# Refining a Minibinder against an NAD-dependent Epimerase/Dehydratase

The target is an NAD-dependent epimerase/dehydratase from *Clostridium saccharoperbutylacetonicum*; the sequence used may be one domain of it.

Target sequence: MIHAPVYGDGDPHIEEILPYMINWNPLKKQSMIHHEDVNQALLLAASTSGIGGRIYNVADDNPIAIGELYKLYEAPEQTPTEDGWLMSNLWELTADPARIKEEPNFKPKYPSIYAARDMGAL

Starting binder: PYPPPVIIRTGNKLRFSSDPEDEDAKPYIDVDDLDNPEVVSEFLESGGLSEVHIEEFIELLKKLR

The predicted pose of the binder on its target:
């Protein structure tokens, strides 16, 4: 039941997770990754020698705020609770992809979910 | 509420997971098995990718042979 924040081309994951965040702080950030870019990352990791023993975060260049994700998917308006507003780690769901970008040279085709939307790949 | 996925390469073993701290649940694939669609499909499904995604990746691997 755990779903990575992978999106694009009919992938239902984002629509399925949005209702769980309806009471959350809309400023909380979520790293995203397009499914084509997951494919690139997997191929690079499989084909690159000498990178053993490393953990690579697979994320695009631009985390999105949950409130903006709701707007992008035209989801029902969030109703943040007091507990939602008090979430202390707004960056908990983000990760820095610098290592995969440098060591097997990962270059996301869709550097943000907005770029994917503009290119018709959402 | 989902952290971004991670990839871990150890020798010939490749792991893909959306939970980097769940060491016991992380599936792996031997990179020498990438030409076996059933093994690849099982690996990616365990890592949380959708069926459409898995089919796309398998087709990509066929192009690289």
């Amino acid at each position: 039941m755990i779903h990575a924040p992978v999106y694009g081309d009919g992938d239902p994951h984002i629509e399925e997770i949005l209702p769980y965040m309806i009471n959350w702080n809309p400023l909380k950030k979520q790293s995203m990754i397009h499914h084509e870019d997951v494919n690139q990352a997997l191929l690079l990791a499989a084909s690159t020698s000498g990178i053993g023993g490393r953990i690579y975060n697979v994320a695009d260049d631009n985390p999105i705020a949950i409130g903006e994700l709701y707007k992008l998917y035209e989801a029902p308006e969030q109703t943040p609770t007091e507990d939602g507003w008090l979430m202390s780690n707004l960056w908990e769901l983000t990760a820095d992809p610098a290592r995969i970008k440098e060591e097997p040279n990962f270059k996301p085709k869709y550097p943000s979910i907005y770029a994917a939307r503009d290119m018709g790949a959402l | 509420p989902y952290p971004p996925p991670v990839i871990i390469r150890t020798g010939n073993k490749l792991r893909f997971s959306s939970d980097p701290e769940d060491e016991d649940a992380k599936p792996y694939i031997d990179v020498d098995d990438l030409d076996n669609p059933e093994v690849v499909s099982e690996f990616l499904e365990s890592g949380g990718l959708s069926e459409v995604h898995i089919e796309e990746f398998i087709e990509l691997l066929k192009k690289l042979r």

Everything said here about structure and binding comes from computer prediction, not from laboratory measurement.

## Round 1

The first edits to the parent sequence, here the starting binder, were valine in place of Phe16 and glycine in place of Ser18. Together they were predicted to leave binding about the same, so the parent sequence stayed as it was. Phe16, on the binder's second strand, had rested on the target's Val38 and Leu42. Val16 made only light contact with the target's Ile2 and Leu42, while residue 18 touched the target's Ile2 and Ala4 lightly before and after. The binder's Tyr2 gained contact with the target's Tyr20 and Trp24, which may have offset the smaller side chain at 16.

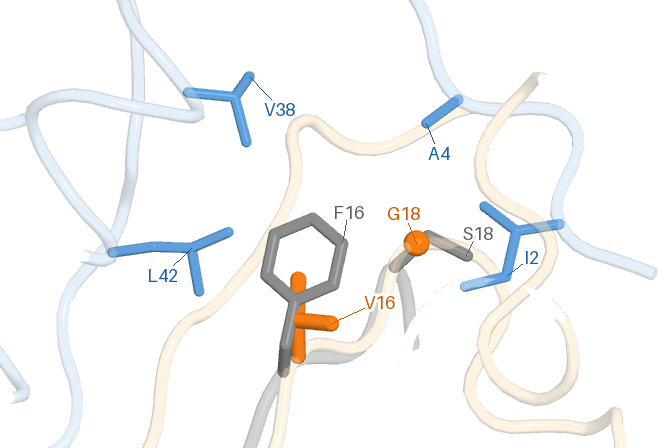
Close-up of valine in place of Phe16 and glycine in place of Ser18, with old side chains gray, new ones orange, and the target's Ile2, Ala4, Val38 and Leu42 blue. Throughout, dashed lines are the polar contacts of just the one model drawn; the text counts only contacts that most of the models share.

## Round 2

Next came tyrosine in place of Arg9 and isoleucine in place of Leu49. This pair was predicted to weaken binding by a large margin, and the parent sequence was kept. Arg9, on the first strand, had used its side chain to hydrogen-bond to the backbone of the target's Ala45, Ala46 and Thr48, and had also lain against Ile51. Leu49, in a loop, had touched the target's Val38. The edited binder had no reliable placement, so its contacts cannot be read. One inference is that tyrosine, with a single hydroxyl, could not replace arginine's several hydrogen bonds.

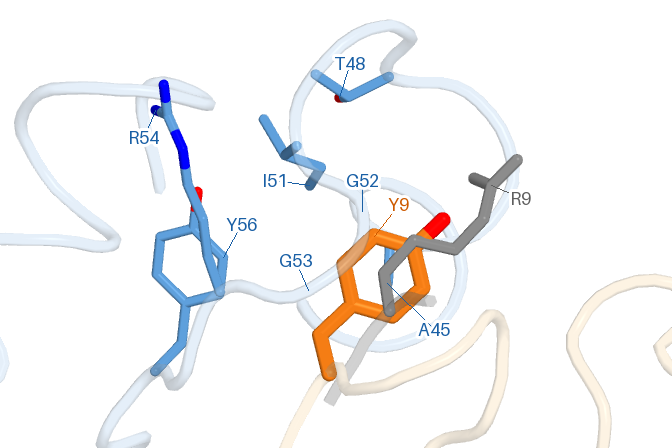
Close-up of tyrosine in place of Arg9, with the target's Ala45, Thr48, Ile51, Gly52, Gly53, Arg54 and Tyr56.

## Round 3

This round put leucine in place of Ile7 and valine in place of Leu49. The combination was computed to be unfavorable, a plain loss, and the parent sequence did not change. On the first strand, Ile7 had nestled against the target's Ala41, Leu42 and Val58 while its backbone paired with that of the target's Tyr56. Leu49 had again been in contact with the target's Val38. The model gave no dependable position for the edited binder. Leucine is as large and as nonpolar as isoleucine, so if position 7 was to blame, side-chain shape is the likelier reason.

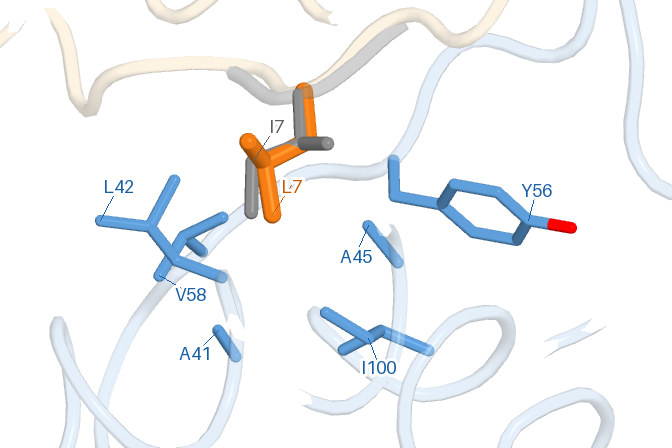
Close-up of leucine in place of Ile7, with the target's Ala41, Leu42, Ala45, Tyr56, Val58 and Ile100.

## Round 4

The edits were arginine in place of Ile8 and serine in place of Glu56. Together they were predicted to strengthen binding by a large margin, and both were carried into the parent sequence. Residue 8, on the first strand, lay against the target's Ile55 before and after. On the second helix, Glu56 had hydrogen-bonded to the target's His35; Ser56 did so to Asn39 instead. The binder's Tyr2 also gained contact with the target's Tyr20, Met21 and Trp24, as Pro1 let go of the last two. A small, neutral hydroxyl may suit Asn39 well, but nothing here separates the two edits.

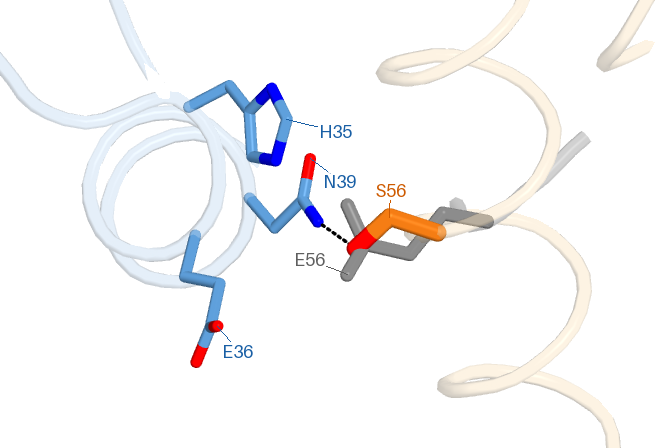
Close-up of serine in place of Glu56, with the target's His35, Glu36 and Asn39.

## Round 5

Two edits followed: glutamine in place of Ile7 and aspartate in place of Gly48. They were predicted to diminish binding greatly, leaving the parent sequence untouched. Ile7 still sat among the target's Ala41, Leu42 and Val58, and the backbone of Gly48, in a loop, had hydrogen-bonded to the target's His13. With the edits in place, no trustworthy arrangement emerged. Glutamine's polar side chain is probably a poor match for such nonpolar neighbors, though aspartate may have added to the loss.

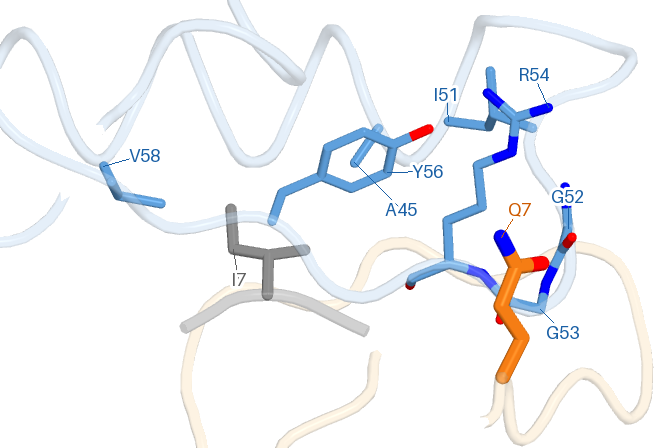
Close-up of glutamine in place of Ile7, laid onto the earlier design's pose, with the target's Ala45, Ile51, Gly52, Gly53, Arg54, Tyr56 and Val58.

## Round 6

Here threonine was placed for Ser50 and histidine in place of Phe57. The outcome was computed to be highly unfavorable, and the parent sequence carried on unchanged. Ser50, in the loop before the second helix, had hydrogen-bonded to the target's Asp11 and touched Pro12. Thr50 lost that bond and leaned on Pro12 and His13. Further along the helix, Phe57 had covered the target's Asn39 and Leu43, whereas His57 held no lasting contact. Histidine is more polar than phenylalanine, which may make it a weaker partner for leucine.

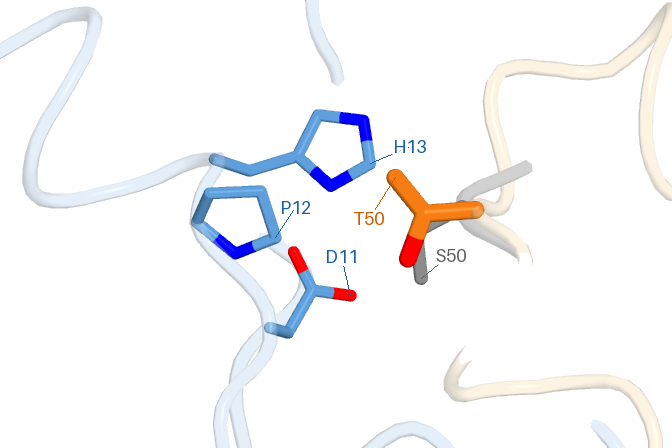
Close-up of threonine in place of Ser50, with the target's Asp11, Pro12 and His13.

## Round 7

The second helix received leucine in place of Ser56 and, once more, histidine in place of Phe57. Binding was predicted to weaken greatly, so neither edit was kept. Leu56 gave up the serine's hydrogen bond to the target's Asn39 and only grazed that residue. His57 did find contacts this time, hydrogen-bonding to the target's Asn39 and resting on it and Leu42, but the contact with Leu43 was gone. The likely lesson is that a polar ring does not make up for phenylalanine's greasy one, although Leu56 may share the blame.

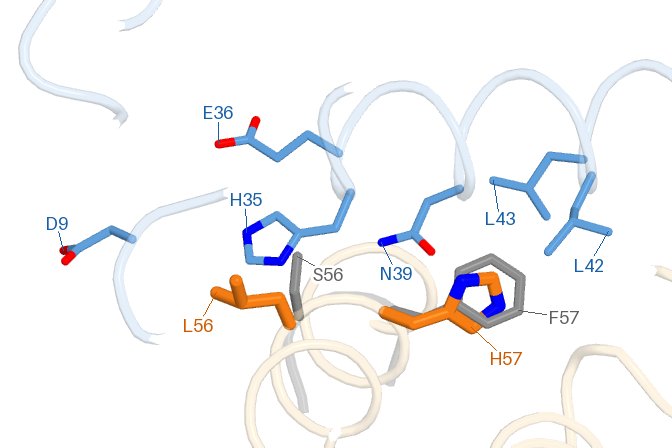
Close-up of histidine in place of Phe57 and leucine in place of Ser56, with the target's Asp9, His35, Glu36, Asn39, Leu42 and Leu43.

## Round 8

The edits were arginine in place of Glu21 and methionine in place of Leu34, both in loops. They were predicted to boost binding, a plain gain, and together entered the parent sequence. Residue 21 had no lasting contact with the target in either form. Leu34 had just brushed the target's Ala46, while Met34 settled against both Leu42 and Ala46. Nearby, the binder's Ile7, Leu14 and Phe57 each picked up a nonpolar contact. Methionine's long, flexible, nonpolar side chain may explain the better reach, but the share owed to Arg21 is unknown.

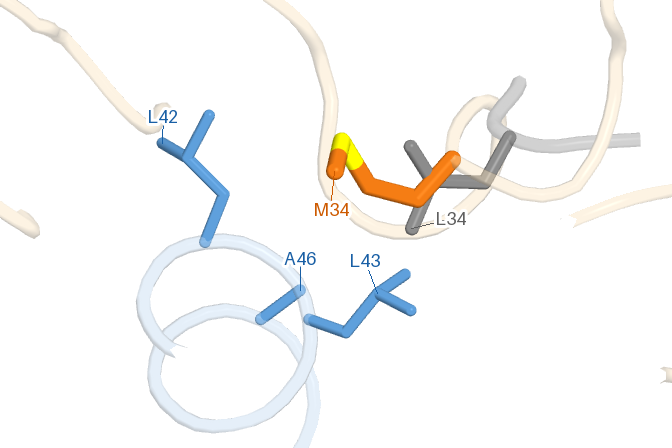
Close-up of methionine in place of Leu34, with the target's Leu42, Leu43 and Ala46.

## Round 9

Phenylalanine in place of Asp19 was combined with isoleucine in place of Val31. This was predicted to diminish binding by a large margin, and the parent sequence stood. Residue 19, in a loop, had no lasting contact with the target before or after. Residue 31, also in a loop, kept its hold on the target's Ala46. The binder's Met34 lost touch with the target's Leu42, but its Leu64 gained Leu43. These small shifts do not account for so large a drop.

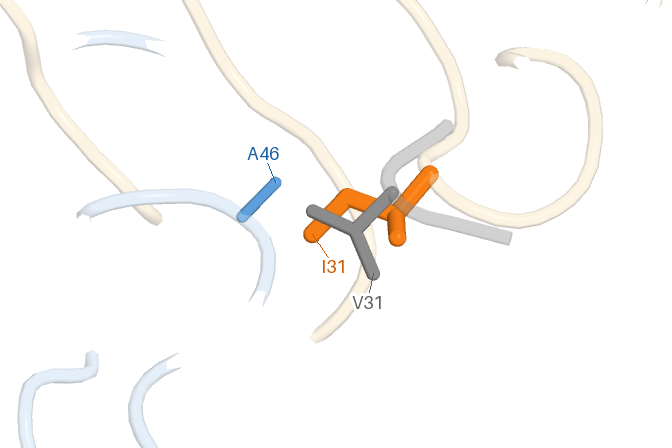
Close-up of isoleucine in place of Val31, with the target's Ala46.

## Round 10

Lysine in place of Arg9 came with tryptophan in place of Ser18. The pair was computed to be unfavorable, a plain loss, and was not carried forward. Lys9 kept the side-chain hydrogen bonds to the backbone of the target's Ala45, Ala46 and Thr48. Trp18 kept Ser18's contacts with the target's Ile2 and Ala4 and added Pro5 and Val6. Meanwhile the binder's Tyr2 moved off the target's Ile17, Met21 and Trp24. The bulk of tryptophan may have disturbed this neighborhood, but the contacts alone do not settle it.

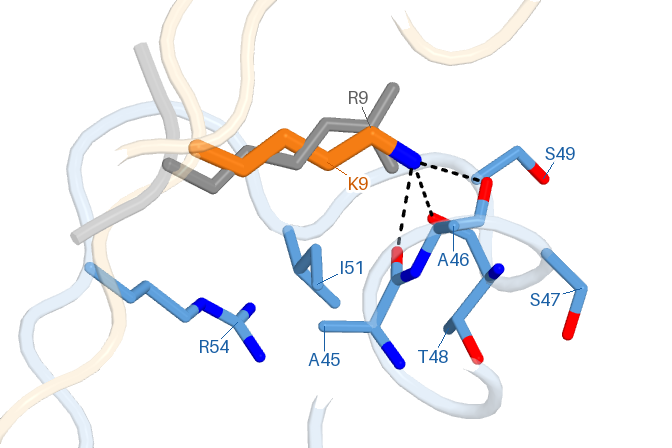
Close-up of lysine in place of Arg9, with the target's Ala45, Ala46, Ser47, Thr48, Ser49, Ile51 and Arg54.

## Round 11

Tyrosine was introduced twice, in place of Ser18 and in place of Leu60. Binding was predicted to weaken plainly, and the parent sequence remained in place. Both new side chains kept the old contacts: Tyr18 with the target's Ile2 and Ala4, and Tyr60, on the second helix, with Leu43. The losses lay elsewhere. The binder's Pro4 left the target's Thr94, Met34 left Leu42, and Ser56 lost its hydrogen bond to Asn39. Tyrosine is much larger than serine, so crowding at 18 is one possible cause.

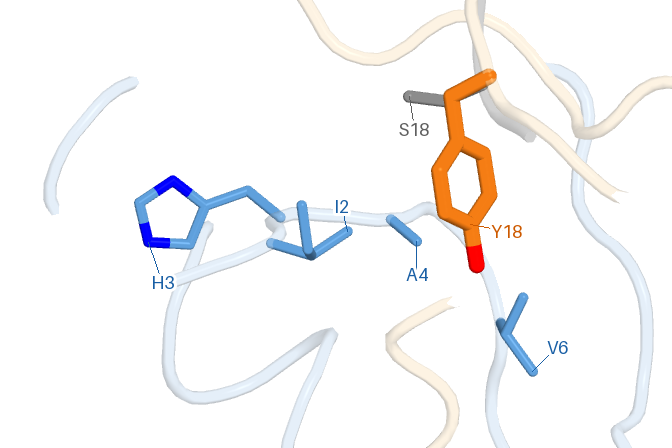
Close-up of tyrosine in place of Ser18, with the target's Ile2, His3, Ala4 and Val6.

## Round 12

The edits were isoleucine in place of Val6 and leucine in place of Ser56. They were computed to be unfavorable, again a plain loss, so the parent sequence was retained. On the first strand, residue 6 stayed against the target's Ile55. On the second helix, Leu56 traded the serine's hydrogen bond with the target's Asn39 for contact with His35, and the binder's Met34 drew away from the target's Leu42. Leucine's side chain cannot hydrogen-bond, which may be part of the cost.

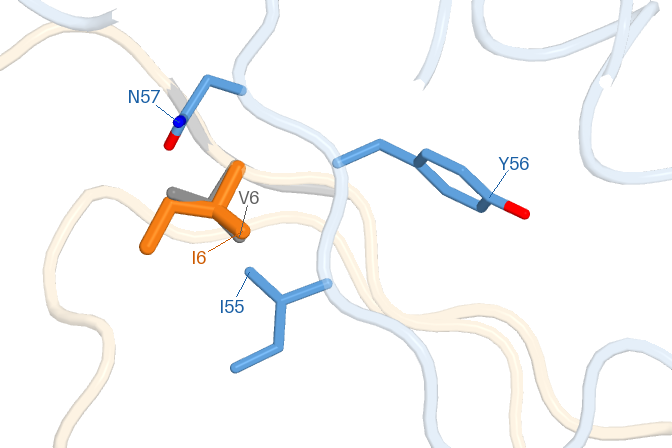
Close-up of isoleucine in place of Val6, with the target's Ile55, Tyr56 and Asn57.

## Round 13

Asparagine in place of Ile7 was tried alongside tyrosine in place of Phe57. The prediction was a large weakening of binding, and the parent sequence was left alone. Ile7 had by now been touching the target's Ala41, Leu42, Ala45 and Val58, and Phe57 its Asn39, Leu42 and Leu43. No believable placement came out for the edited binder. Both edits add polarity where the target is largely nonpolar, a plausible reason for the drop.

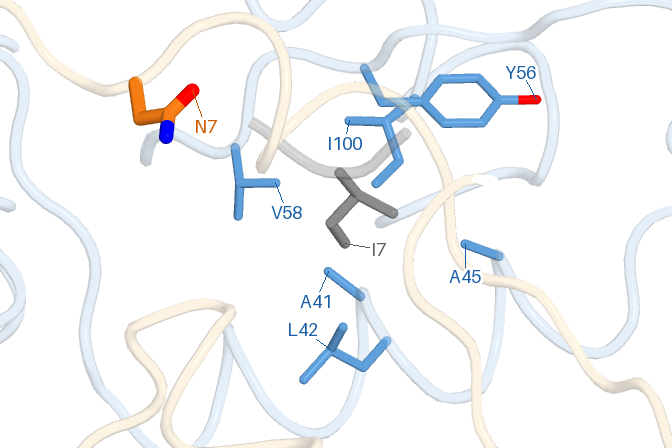
Close-up of asparagine in place of Ile7, laid onto the earlier design's pose, with the target's Ala41, Leu42, Ala45, Tyr56, Val58 and Ile100.

## Round 14

Alanine in place of Pro1 was joined by arginine in place of Leu14. Binding was predicted to diminish greatly, and neither edit was adopted. Pro1, at the start of the chain, had only light contact with the target's Trp24 and Leu93. Leu14, on the second strand, had pressed on the target's Leu42, Ala45 and Ala46. Once edited, the binder could not be placed with any certainty. A charged arginine among those nonpolar residues is the more likely culprit.

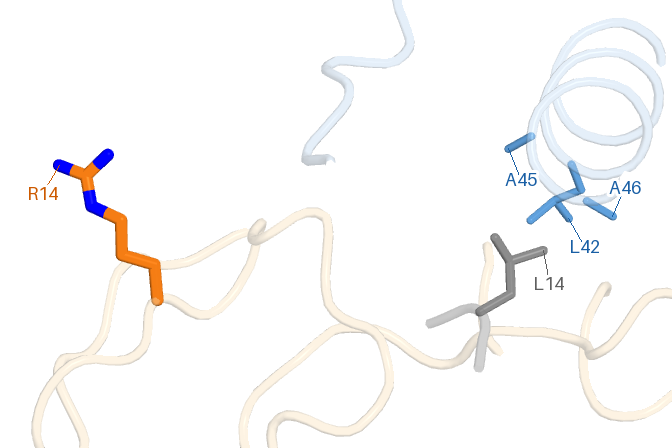
Close-up of arginine in place of Leu14, laid onto the earlier design's pose, with the target's Leu42, Ala45 and Ala46.

## Round 15

Tyrosine went in twice again, in place of Arg8 and of Phe16. The result was computed to be plainly unfavorable, and the parent sequence held. Tyr8 touched more of the target than Arg8 had, reaching Gly53 and Arg54 as well as Ile55. Tyr16 kept Phe16's contacts with the target's Val38 and Leu42. Even so, the binder's Ile7 lost the target's Ala45, and Met34 lost Leu42. Tyrosine's added hydroxyl may sit poorly beside Val38 and Leu42, but the contacts give no firm answer.

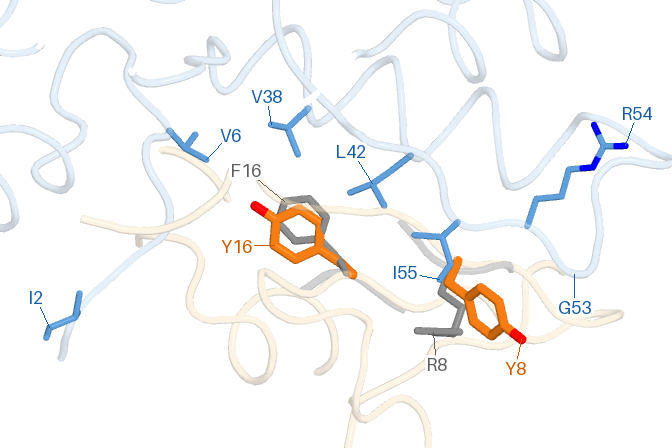
Close-up of tyrosine in place of Phe16 and of Arg8, with the target's Ile2, Val6, Val38, Leu42, Gly53, Arg54 and Ile55.

## Round 16

Leucine replaced both Val31 and His53. Together the edits were predicted to weaken binding, a plain loss, and the parent sequence persisted. Leu31 still met the target's Ala46. His53, on the second helix, had hydrogen-bonded to the target's Asn39 and the backbone of His35; Leu53 lost those bonds but lay against His35, Val38 and Asn39. The binder's Met34 parted from the target's Leu42 and Ala46. The larger side chain at 31 may have crowded Met34, though this remains a guess.

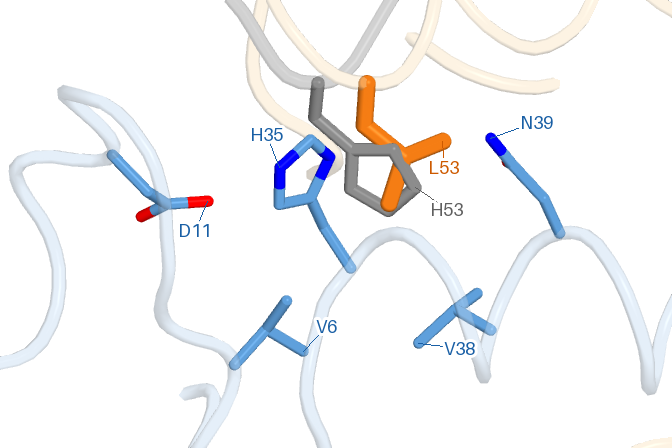
Close-up of leucine in place of His53, with the target's Val6, Asp11, His35, Val38 and Asn39.

## Round 17

Alanine took the place of both Val52 and His53, neighbors on the second helix. Binding was predicted to be essentially unchanged, so the parent sequence was not replaced. Ala52 kept Val52's contact with the target's Gly10. Ala53 lost the histidine's side-chain hydrogen bonds, yet it still touched the target's His35, and its backbone hydrogen-bonded to Asn39. Either those side-chain bonds counted for little, or Ala52 offset their loss.

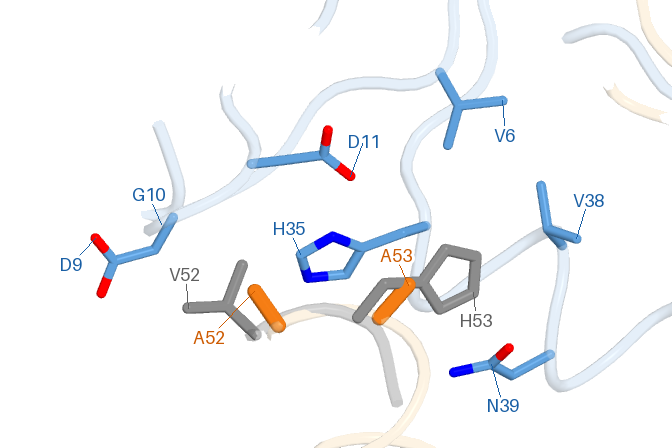
Close-up of alanine in place of His53 and of Val52, with the target's Val6, Asp9, Gly10, Asp11, His35, Val38 and Asn39.

## Round 18

Alanine in place of Val6 was paired with alanine in place of Val52. The pair was predicted to strengthen binding, a plain gain, and both edits joined the parent sequence. Val6 had rested on the target's Ile55; Ala6 made only light contact with Ile55, Tyr56, Asn57 and Val58. Ala52 still met the target's Gly10. Elsewhere, the binder's Met34 gained the target's Leu43, Phe43 gained Leu42, and Ser50 gained contact with Asp11, while Gly48 lost its backbone hydrogen bond to His13. Smaller side chains may have let the binder settle more closely, but the contacts do not prove it.

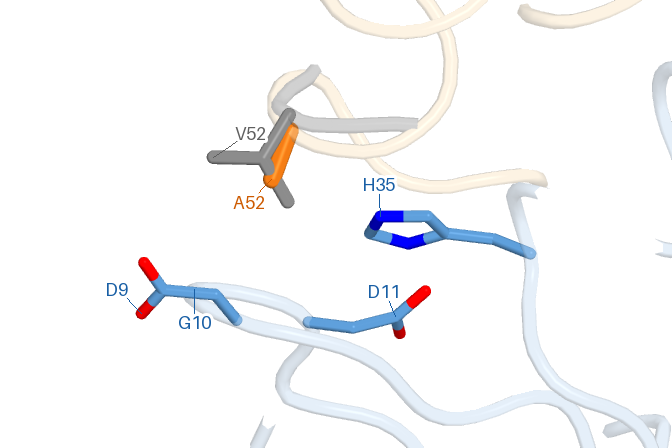
Close-up of alanine in place of Val52, with the target's Asp9, Gly10, Asp11 and His35.

## What this target wants from a binder

The last parent sequence is the overall best, predicted to bind far more strongly than the starting binder. It carries Ala6, Arg8, Arg21, Met34, Ala52 and Ser56.

Final binder: PYPPPAIRRTGNKLRFSSDPRDEDAKPYIDVDDMDNPEVVSEFLESGGLSEAHIESFIELLKKLR

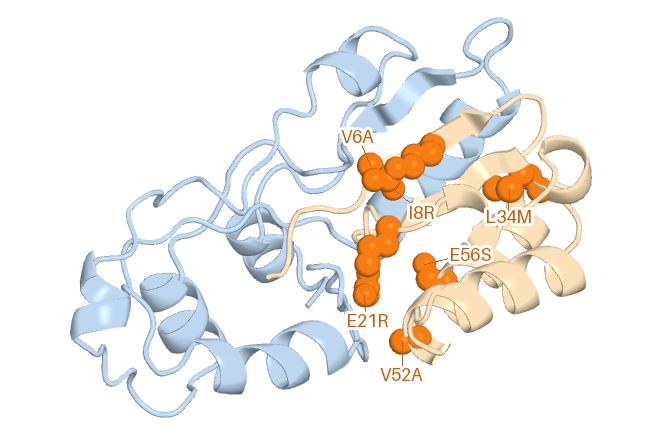
The whole final complex, with the target pale blue, the binder pale orange, and the side chains that differ from the start shown as orange spheres.

Every round combined two edits, so these lessons are leanings rather than proofs.

The predictions favor a nonpolar core against the target's Ala41, Leu42, Leu43, Ala45, Ala46 and Val58. Ile7 is central: leucine, glutamine and asparagine there all came with losses. Phe57 looks equally demanding, since histidine failed twice and tyrosine once. Leu14 should stay nonpolar, and Met34 appears to help. Position 16 seems to accept valine, while tyrosine came with a loss. Val31 is best left alone, as both larger replacements accompanied losses.

Polar groups pay where they have a partner. Arg9 reaches the target's backbone at Ala45, Ala46 and Thr48, and neither tyrosine nor lysine matched it in the combinations tried. Ser56 suits Asn39, and leucine there came with losses twice. Ser50 is worth keeping near Asp11. His53 looks more negotiable, because alanine was tolerated alongside Ala52.

At the edges, arginine at 8 beside Ile55 belonged to the largest gain, and alanine at 6 and 52 to the last one. Large aromatic side chains at 18 are best avoided, whereas glycine did no evident harm. Above all, the predictions warn against placing polar or charged side chains in the nonpolar core, and against assuming that more contacts mean stronger binding.